# A minibinder on the surface of CbiX

The binder covered a patch of the cobalamin biosynthesis protein CbiX made up of a loop, the helix following it and a second helical stretch. This surface mixed acidic side chains with small or greasy ones. All structures and binding effects described here were computed, and none was measured.

Target sequence: MAGRALVLFAHGARDARWREPFDRLRERLAAQQPDVDTRLAFLELMAPDLPGTIADLAANGTQSITIVPVFFGQGGHLRRDLPALVAQCTQAHPALSIRCADAVGEDDAVLDAIAGYCVRQLG

Starting binder, 88 residues: MKKKVKKLLKAIKEIYKSMSKEEKEYGLSQIEYILEKLKKYKNSEKKFRYLIAYLKTSYNFYKNNGGDSRYPNPAITARIYERYKKLQ

Folding the sequences together gives this model.
């Protein structure tokens, strides 16, 4: 079966509990898109990493991967390093269709949802 | 195939032993992840090739970033791949 995967890509942290909100996001996506293999991968400090996740998906027959960086803001080295990492993964798996979306913090609808939450805290 | 699996396992063990206490704190999960994949894939030549491709991808990323210490898990993975290649 031709498989689609969505990889939520997050920074990672030393505290293992840091991933808990991302796990909740993955679960919501998996429920909404049961035919899509939804994964969570990390830049560092936590497993799995992005290259390992992509290799695992490829080994299991995935044909199309969309990477969604779950970042609000990012430093200059990440702006260079994420495209470089994705390019290395694409080169390693020429039969895969790999696409990296803009980070969630760049999306207006996401910003609207966050702003709505903030307004609700005013009372 | 068993020969390559043994060489990769040896490489993993050697790199782990060479890690400082500090490196082990942040790198243990990476070691465990790679060992889990090796266990899963050791009996399929096709899947083992994907594991090697993963290690090589991380190695290339690390090399392209000049060995930047900001990415310690890719650095650990890159050391494993390099050692594995030397054992070939």
């Amino acid at each position: 079966m031709a498989g689609r995967a969505l990889v939520l890509f997050a920074h990672g942290a030393r505290d293992a509990r840091w991933r808990e909100p991302f796990d909740r996001l993955r679960e919501r996506l998996a429920a909404q898109q049961p035919d899509v293999d939804t994964r969570l991968a990390f830049l560092e400090l936590m497993a799995p990493d992005l290259p390992g996740t992509i290799a695992d998906l490829a080994a299991n027959g995935t044909q199309s991967i969309t990477i969604v960086p779950v970042f609000f803001g990012q430093g200059g080295h990440l702006r260079r390093d994420l495209p470089a990492l994705v390019a290395q993964c694409t080169q390693a798996h020429p039969a895969l269709s790999i696409r990296c979306a803009d980070a969630v913090g760049e999306d207006d609808a996401v910003l609207d949802a966050i702003a709505g939450y903030c307004v609700r805290q005013l009372g | 195939m068993k020969k390559k699996v043994k060489k990769l396992l040896k490489a993993i063990k050697e790199i782990y032993k060479s890690m400082s206490k500090e490196e082990k704190e942040y790198g243990l999960s990476q070691i465990e992840y790679i060992l889990e994949k090796l266990k899963k894939y050791k009996n399929s030549e096709k899947k083992f090739r994907y594991l090697i491709a993963y290690l090589k991808t991380s190695y290339n990323f690390y090399k392209n970033n000049g060995g930047d210490s900001r990415y310690p898990n890719p650095a650990i993975t890159a050391r494993i791949y390099e050692r594995y290649k030397k054992l070939q």

Every substitution was made in the binder, and each mutant was compared with the current lead, initially the starting design.

## Helix 2 and the aromatic contacts

The binder with Y26D+K37R+F61Y was predicted to bind less avidly than the current lead. In the lead, Tyr26 lay against the target's Arg14, Lys37 formed a salt bridge with its Asp56, and Phe61 rested on its Asp81 and Leu85. The mutant could not be placed reliably, so its new contacts were unknown.

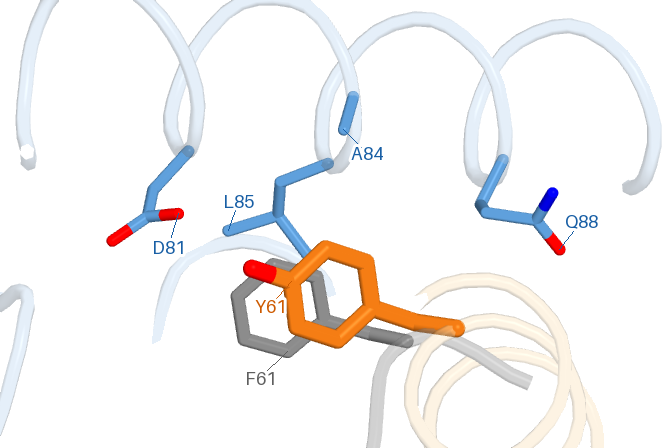
F61Y near the target's Asp81 and Leu85, with the old side chain gray, the new one orange and target residues blue. Only one of the repeated predictions is pictured each time, with dashes for its possible hydrogen bonds; the description keeps to bonds found in a majority of the models.

The Y33L+Y71W mutant also underperformed in the prediction, with no dependable binding mode. Tyr33 had covered the target's Ala47, Pro48 and Gly52 and hydrogen-bonded to the Gly52 backbone. Tyr71 had contacted the target's Leu43 and hydrogen-bonded to its Asp81. Both substitutions removed a hydroxyl, which may have mattered.

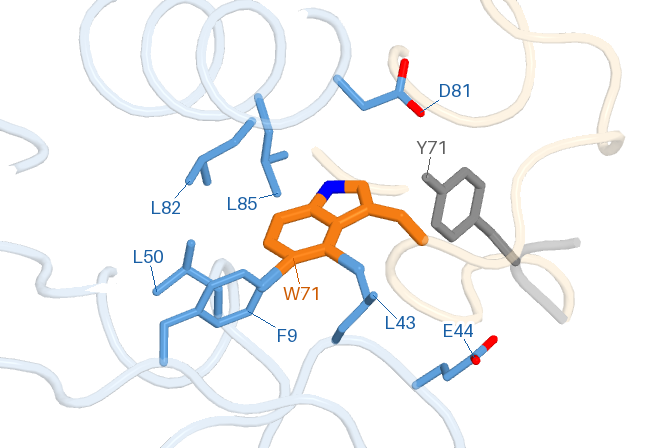
Y71W among the target's Leu43, Glu44, Asp81 and Leu85.

S29R+Y33M+N73Q appeared in the model to impair binding severely. Ser29 and Asn73 had only grazed the target's loop, whereas methionine could not reproduce Tyr33's ring or hydrogen bond. With the placement uncertain, crowding by the longer side chains at 29 and 73 was also possible.

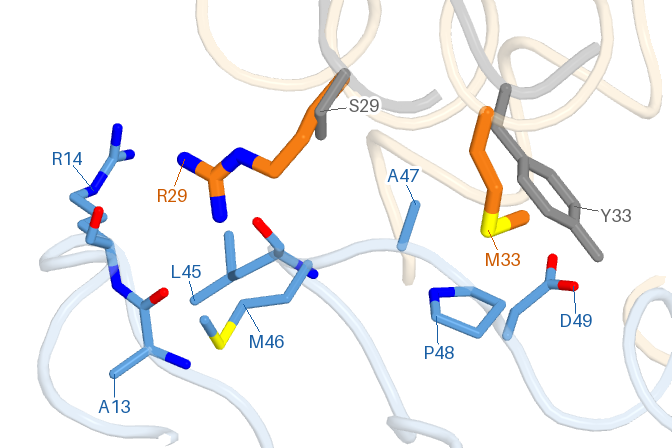
Y33M and S29R overlaid on the earlier pose, beside the target's Leu45 to Asp49.

## The edges of the interface

With K47R+A53S, the binder was expected to bind far less avidly, and no trustworthy pose emerged. Lys47 had merely brushed the target's Ala59 and Asn60, and Ala53 its His93. Such light contacts did not explain the loss.

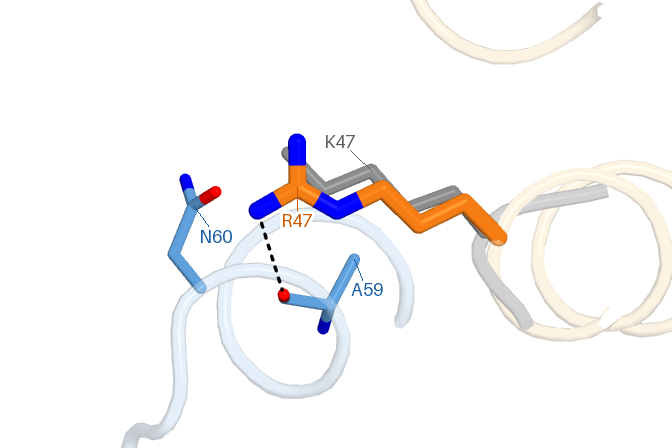
K47R beside the target's Ala59 and Asn60.

Predicted binding of Y41N+K47V fell far below the current lead's. Tyr41 had hydrogen-bonded to the target's Asp56, which the shorter asparagine might not reach, while Lys47 had been peripheral. The mutant's position was too uncertain to check this.

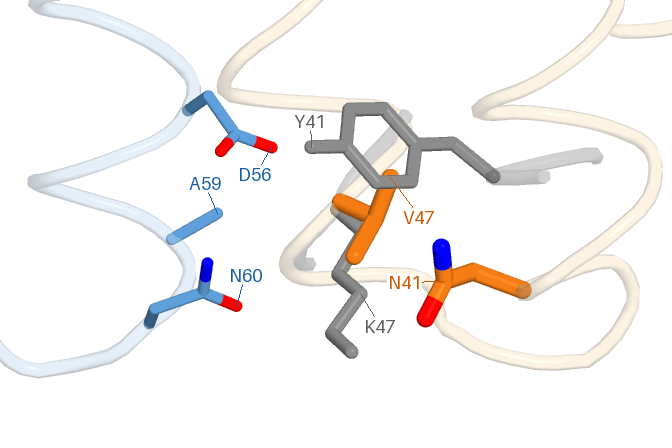
Y41N and K47V near the target's Asp56, Ala59 and Asn60.

A53T+R70K+N73L was predicted to improve binding, and this mutant became the current lead. All three positions had been marginal. Now Thr53 nestled against the target's Ala92, and Lys70 formed a salt bridge with its Asp81. Leu73 lay across the target's Glu44, Leu45 and Met46, with a backbone hydrogen bond to Glu44. Leucine plausibly suited that partly greasy loop, though no substitution could be credited alone.

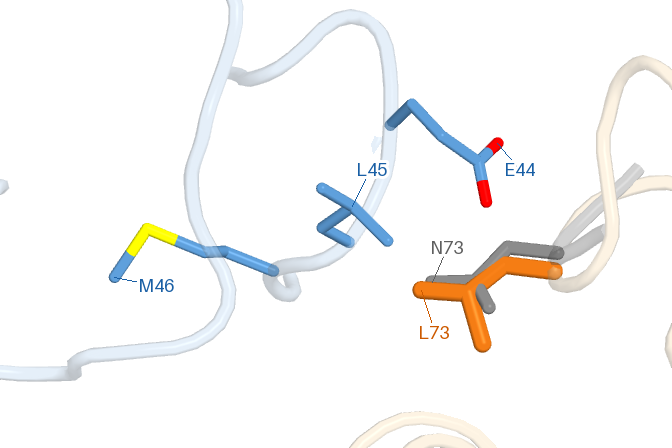
N73L against the target's Glu44, Leu45 and Met46.

## The face of helix 3

The binder with Y41N+Y50N was expected to bind much less avidly than the new lead and had no reliable placement. Besides removing Tyr41, the partner of the target's Asp56, it gave up the Tyr50 ring that covered the target's Ala58, Ala59 and His93. Small, polar asparagine was probably a poor cover for alanine methyl groups.

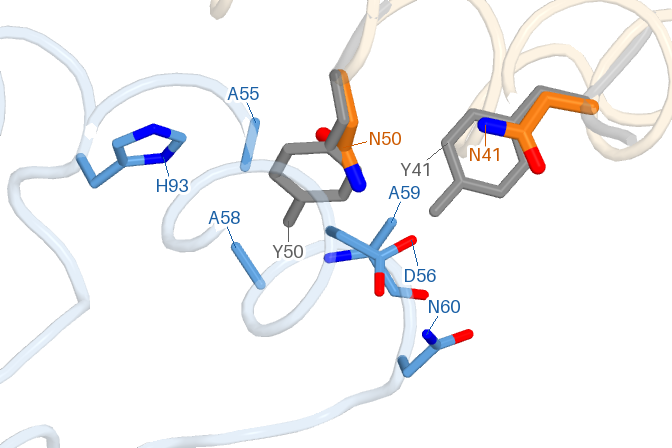
Y50N and Y41N overlaid on the earlier pose, near the target's Asp56, Ala58, Ala59 and His93.

The Y50E+T53V+Y71W mutant greatly underperformed in the prediction. It replaced Tyr50's ring with a charge, altered the residue touching the target's Ala92, and removed the hydroxyl that bonded to its Asp81. No convincing complex was found, and these effects could not be separated.

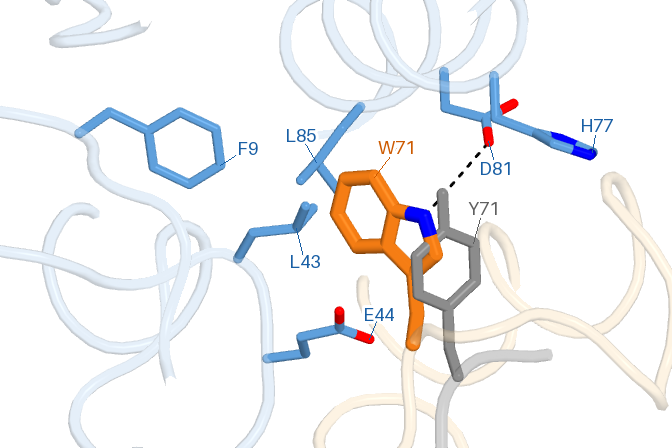
Y71W near the target's Leu43, His77 and Asp81.

K47T+T57H appeared to weaken computed binding sharply. Lys47 had made little contact, but Thr57 had fitted among the target's Pro51, Gln88 and Cys89. Histidine may have been too bulky there, although the mutant's pose was unresolved.

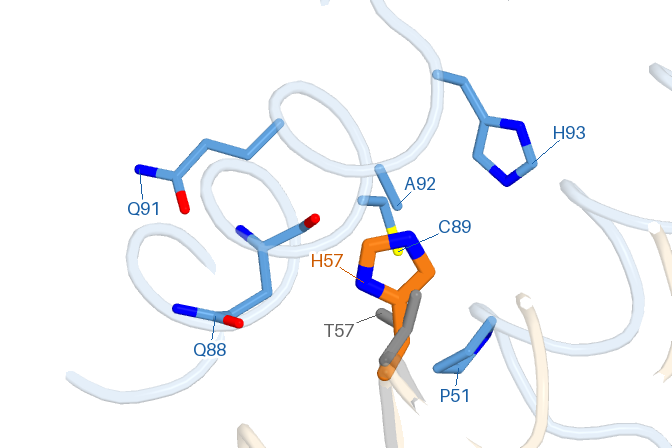
T57H overlaid on the earlier pose, among the target's Pro51, Gln88 and Cys89.

With T53A+Y54R, the binder was predicted to bind far less avidly and could not be positioned with confidence. Thr53 had touched the target's Ala92. Tyr54 had hydrogen-bonded to the target's Asp49 while covering its Pro51, Gly52 and Ala55, a flat patch that flexible arginine might fit less well.

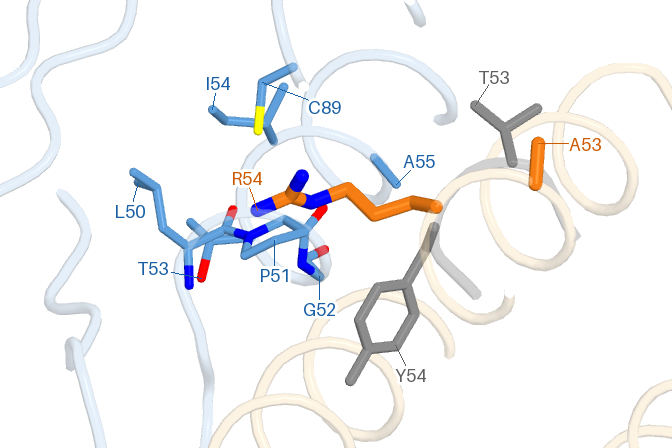
Y54R and T53A overlaid on the earlier pose, near the target's Pro51, Gly52 and Ala55.

## The loop, helix 4 and nearby helix 3

Modelled binding of Y71F+P74E fell short of the current lead's. Phe71 still touched the target's Asp81 but lost the hydrogen bond and the contact with its Leu43. Pro74 had only skimmed the target's Glu44, whereas Glu74 sat near its Asp49, where like charges probably repelled.

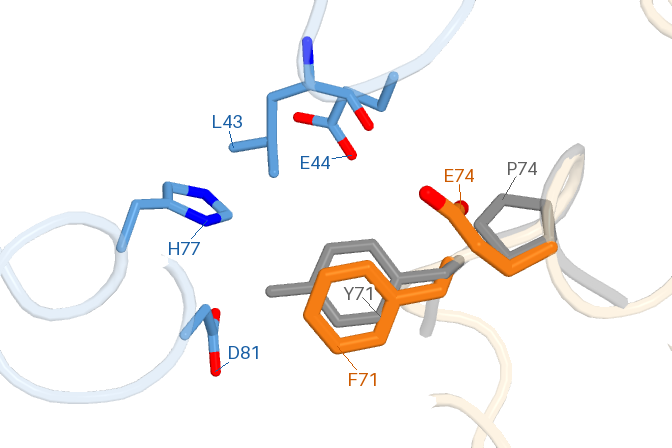
Y71F and P74E near the target's Leu43, Glu44 and Asp81.

P74Y was predicted to improve binding and was carried forward. Where proline had offered almost nothing, Tyr74 reached the target's Pro51 and Leu85. This lone substitution could take the credit, most likely because an uncharged ring covered exposed hydrophobic surface.

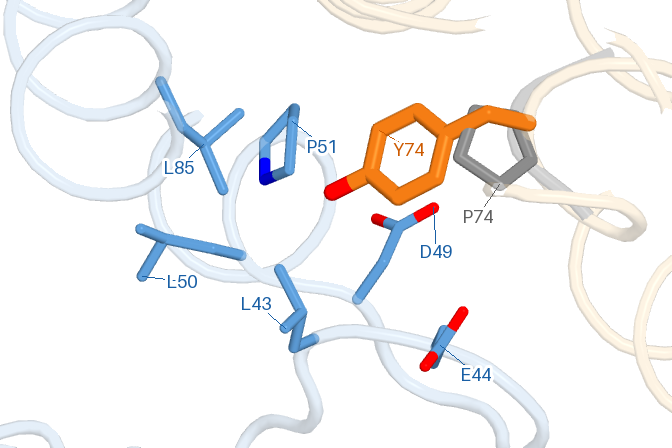
P74Y beside the target's Pro51 and Leu85.

The binder with Y54S+S58N was expected to bind far less avidly. Of Tyr54's partners on the target, Asp49, Pro51 and Gly52, serine kept only Pro51. Asn58, replacing a scarcely engaged serine, took over hydrogen bonding to Asp49. The binder's Glu22 also paired with the target's Arg14, and its Lys37 leaned on the target's Asp56. These gains apparently could not make up for the ring.

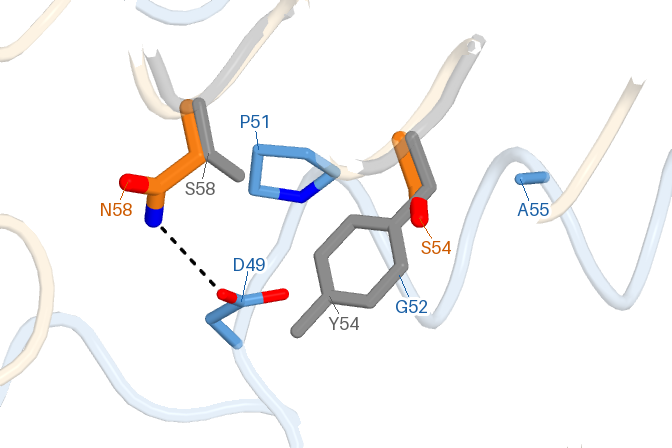
Y54S and S58N near the target's Asp49, Pro51 and Gly52.

The N65Q+K70R mutant outperformed the current lead in the prediction and replaced it. Gln65, like asparagine, hardly met the target's Asp81 and Ala84. The restored Arg70 kept lysine's contact with the target's His77 and salt bridge to its Asp81, but was no longer close to its positive Arg80. That relief may have helped, although the binder's Asp68 now approached the like-charged Asp81.

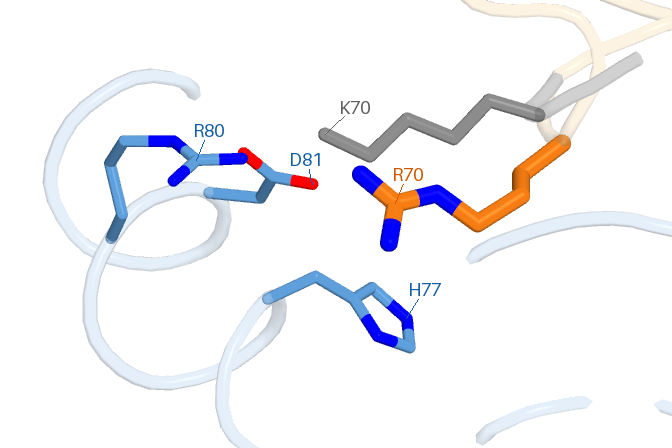
K70R among the target's His77, Arg80 and Asp81.

## Around the target's Asp49 and Pro51

K40N+Y54R+L73A appeared in the model to impair binding heavily. Asn40 lost lysine's salt bridge to the target's Asp56. Ala73 kept the backbone hydrogen bond to the target's Glu44 but lost leucine's packing along that loop. Arg54 did form a salt bridge with the target's Asp49 and touched its Pro51, Gly52 and Ala55, while Tyr74 gained contacts with its Leu43 and Asp49. The losses seemingly outweighed these gains.

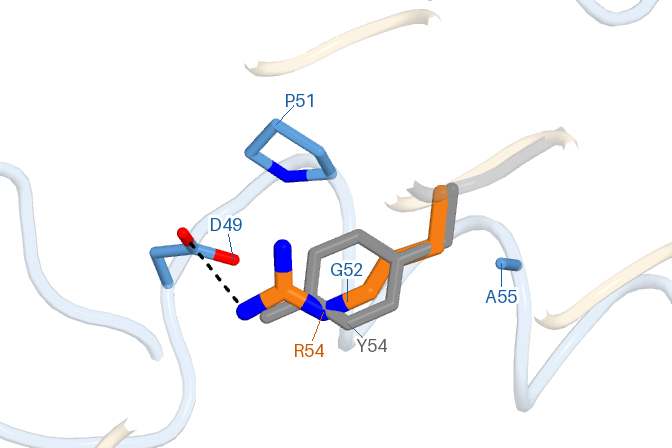
Y54R over the target's Asp49, Pro51, Gly52 and Ala55.

With Y33F+K40E+Y54V, the binder was predicted to bind much less avidly. Phe33 preserved the ring's packing but could not hydrogen-bond to the target's Gly52. Glu40 turned attraction to the target's Asp56 into likely repulsion. Val54 still touched the target's Pro51 and Gly52 but lost its Asp49.

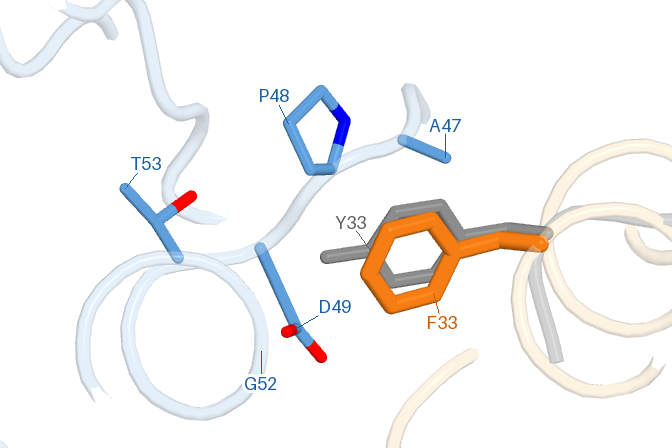
Y33F beside the target's Ala47, Pro48 and Gly52.

Computed binding of Y54D+L73N lagged far behind the current lead's, and no pose was dependable. Aspartate put a negative charge where Tyr54 had bonded to the target's acidic Asp49. Asparagine removed the leucine that had covered the target's Leu45 and Met46. Either could have contributed.

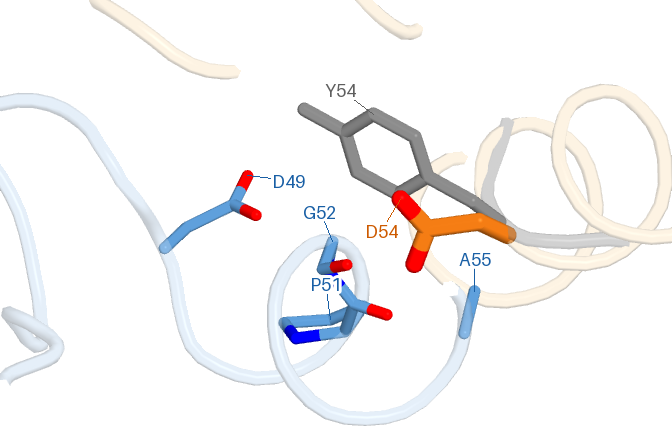
Y54D overlaid on the earlier pose, near the target's Asp49 and Pro51.

Y54R+R70K+L73A was predicted to impair binding greatly. Arg54 again formed a salt bridge with the target's Asp49, and Lys70 held its Asp81 but lost its His77. Ala73 only grazed the target's Leu45, without the backbone hydrogen bond, and neighbouring Pro72 lost the target's Glu44. A new salt bridge from the binder's Glu25 to the target's Arg14 did not rescue the mutant, suggesting that added charge pairs were a poor trade for close packing.

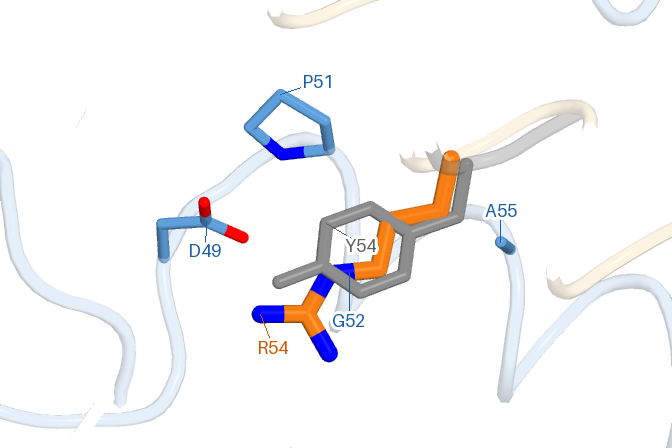
Y54R beside the target's Asp49, Pro51 and Gly52.

## The whole interface

The best design carried A53T+N65Q+N73L+P74Y, with position 70 back at arginine. It was predicted to bind far better than the starting design, through a confidently modelled interface.

Final sequence: MKKKVKKLLKAIKEIYKSMSKEEKEYGLSQIEYILEKLKKYKNSEKKFRYLITYLKTSYNFYKNQGGDSRYPLYAITARIYERYKKLQ

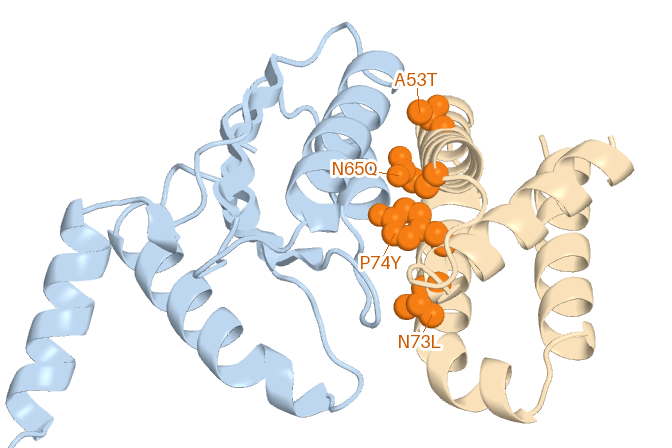
The final complex, with the target pale blue, the binder pale orange and side chains differing from the start as orange spheres.

The predictions favored broad, uncharged side chains over the target's small and greasy residues. In the binder, these were Tyr33 on Ala47, Pro48 and Gly52, Tyr50 on Ala58 and Ala59, Tyr54 and Tyr74 on Pro51, Phe61 on Leu85, and Leu73 on Leu45 and Met46. Compact Thr57 fitted between the target's Pro51 and Cys89, and Tyr26 lay on its Arg14.

The target's aspartates were best met by hydrogen-bond donors and positive charges: Tyr54 for Asp49, Lys37, Lys40 and Tyr41 for Asp56, and Arg70 and Tyr71 for Asp81. The predictions disfavored acidic residues at binder positions 40, 50, 54 and 74, replacing the interface tyrosines, enlarging Thr57 and shrinking Leu73. Only P74Y was tested alone, so the other preferences remained inferences from combined substitutions.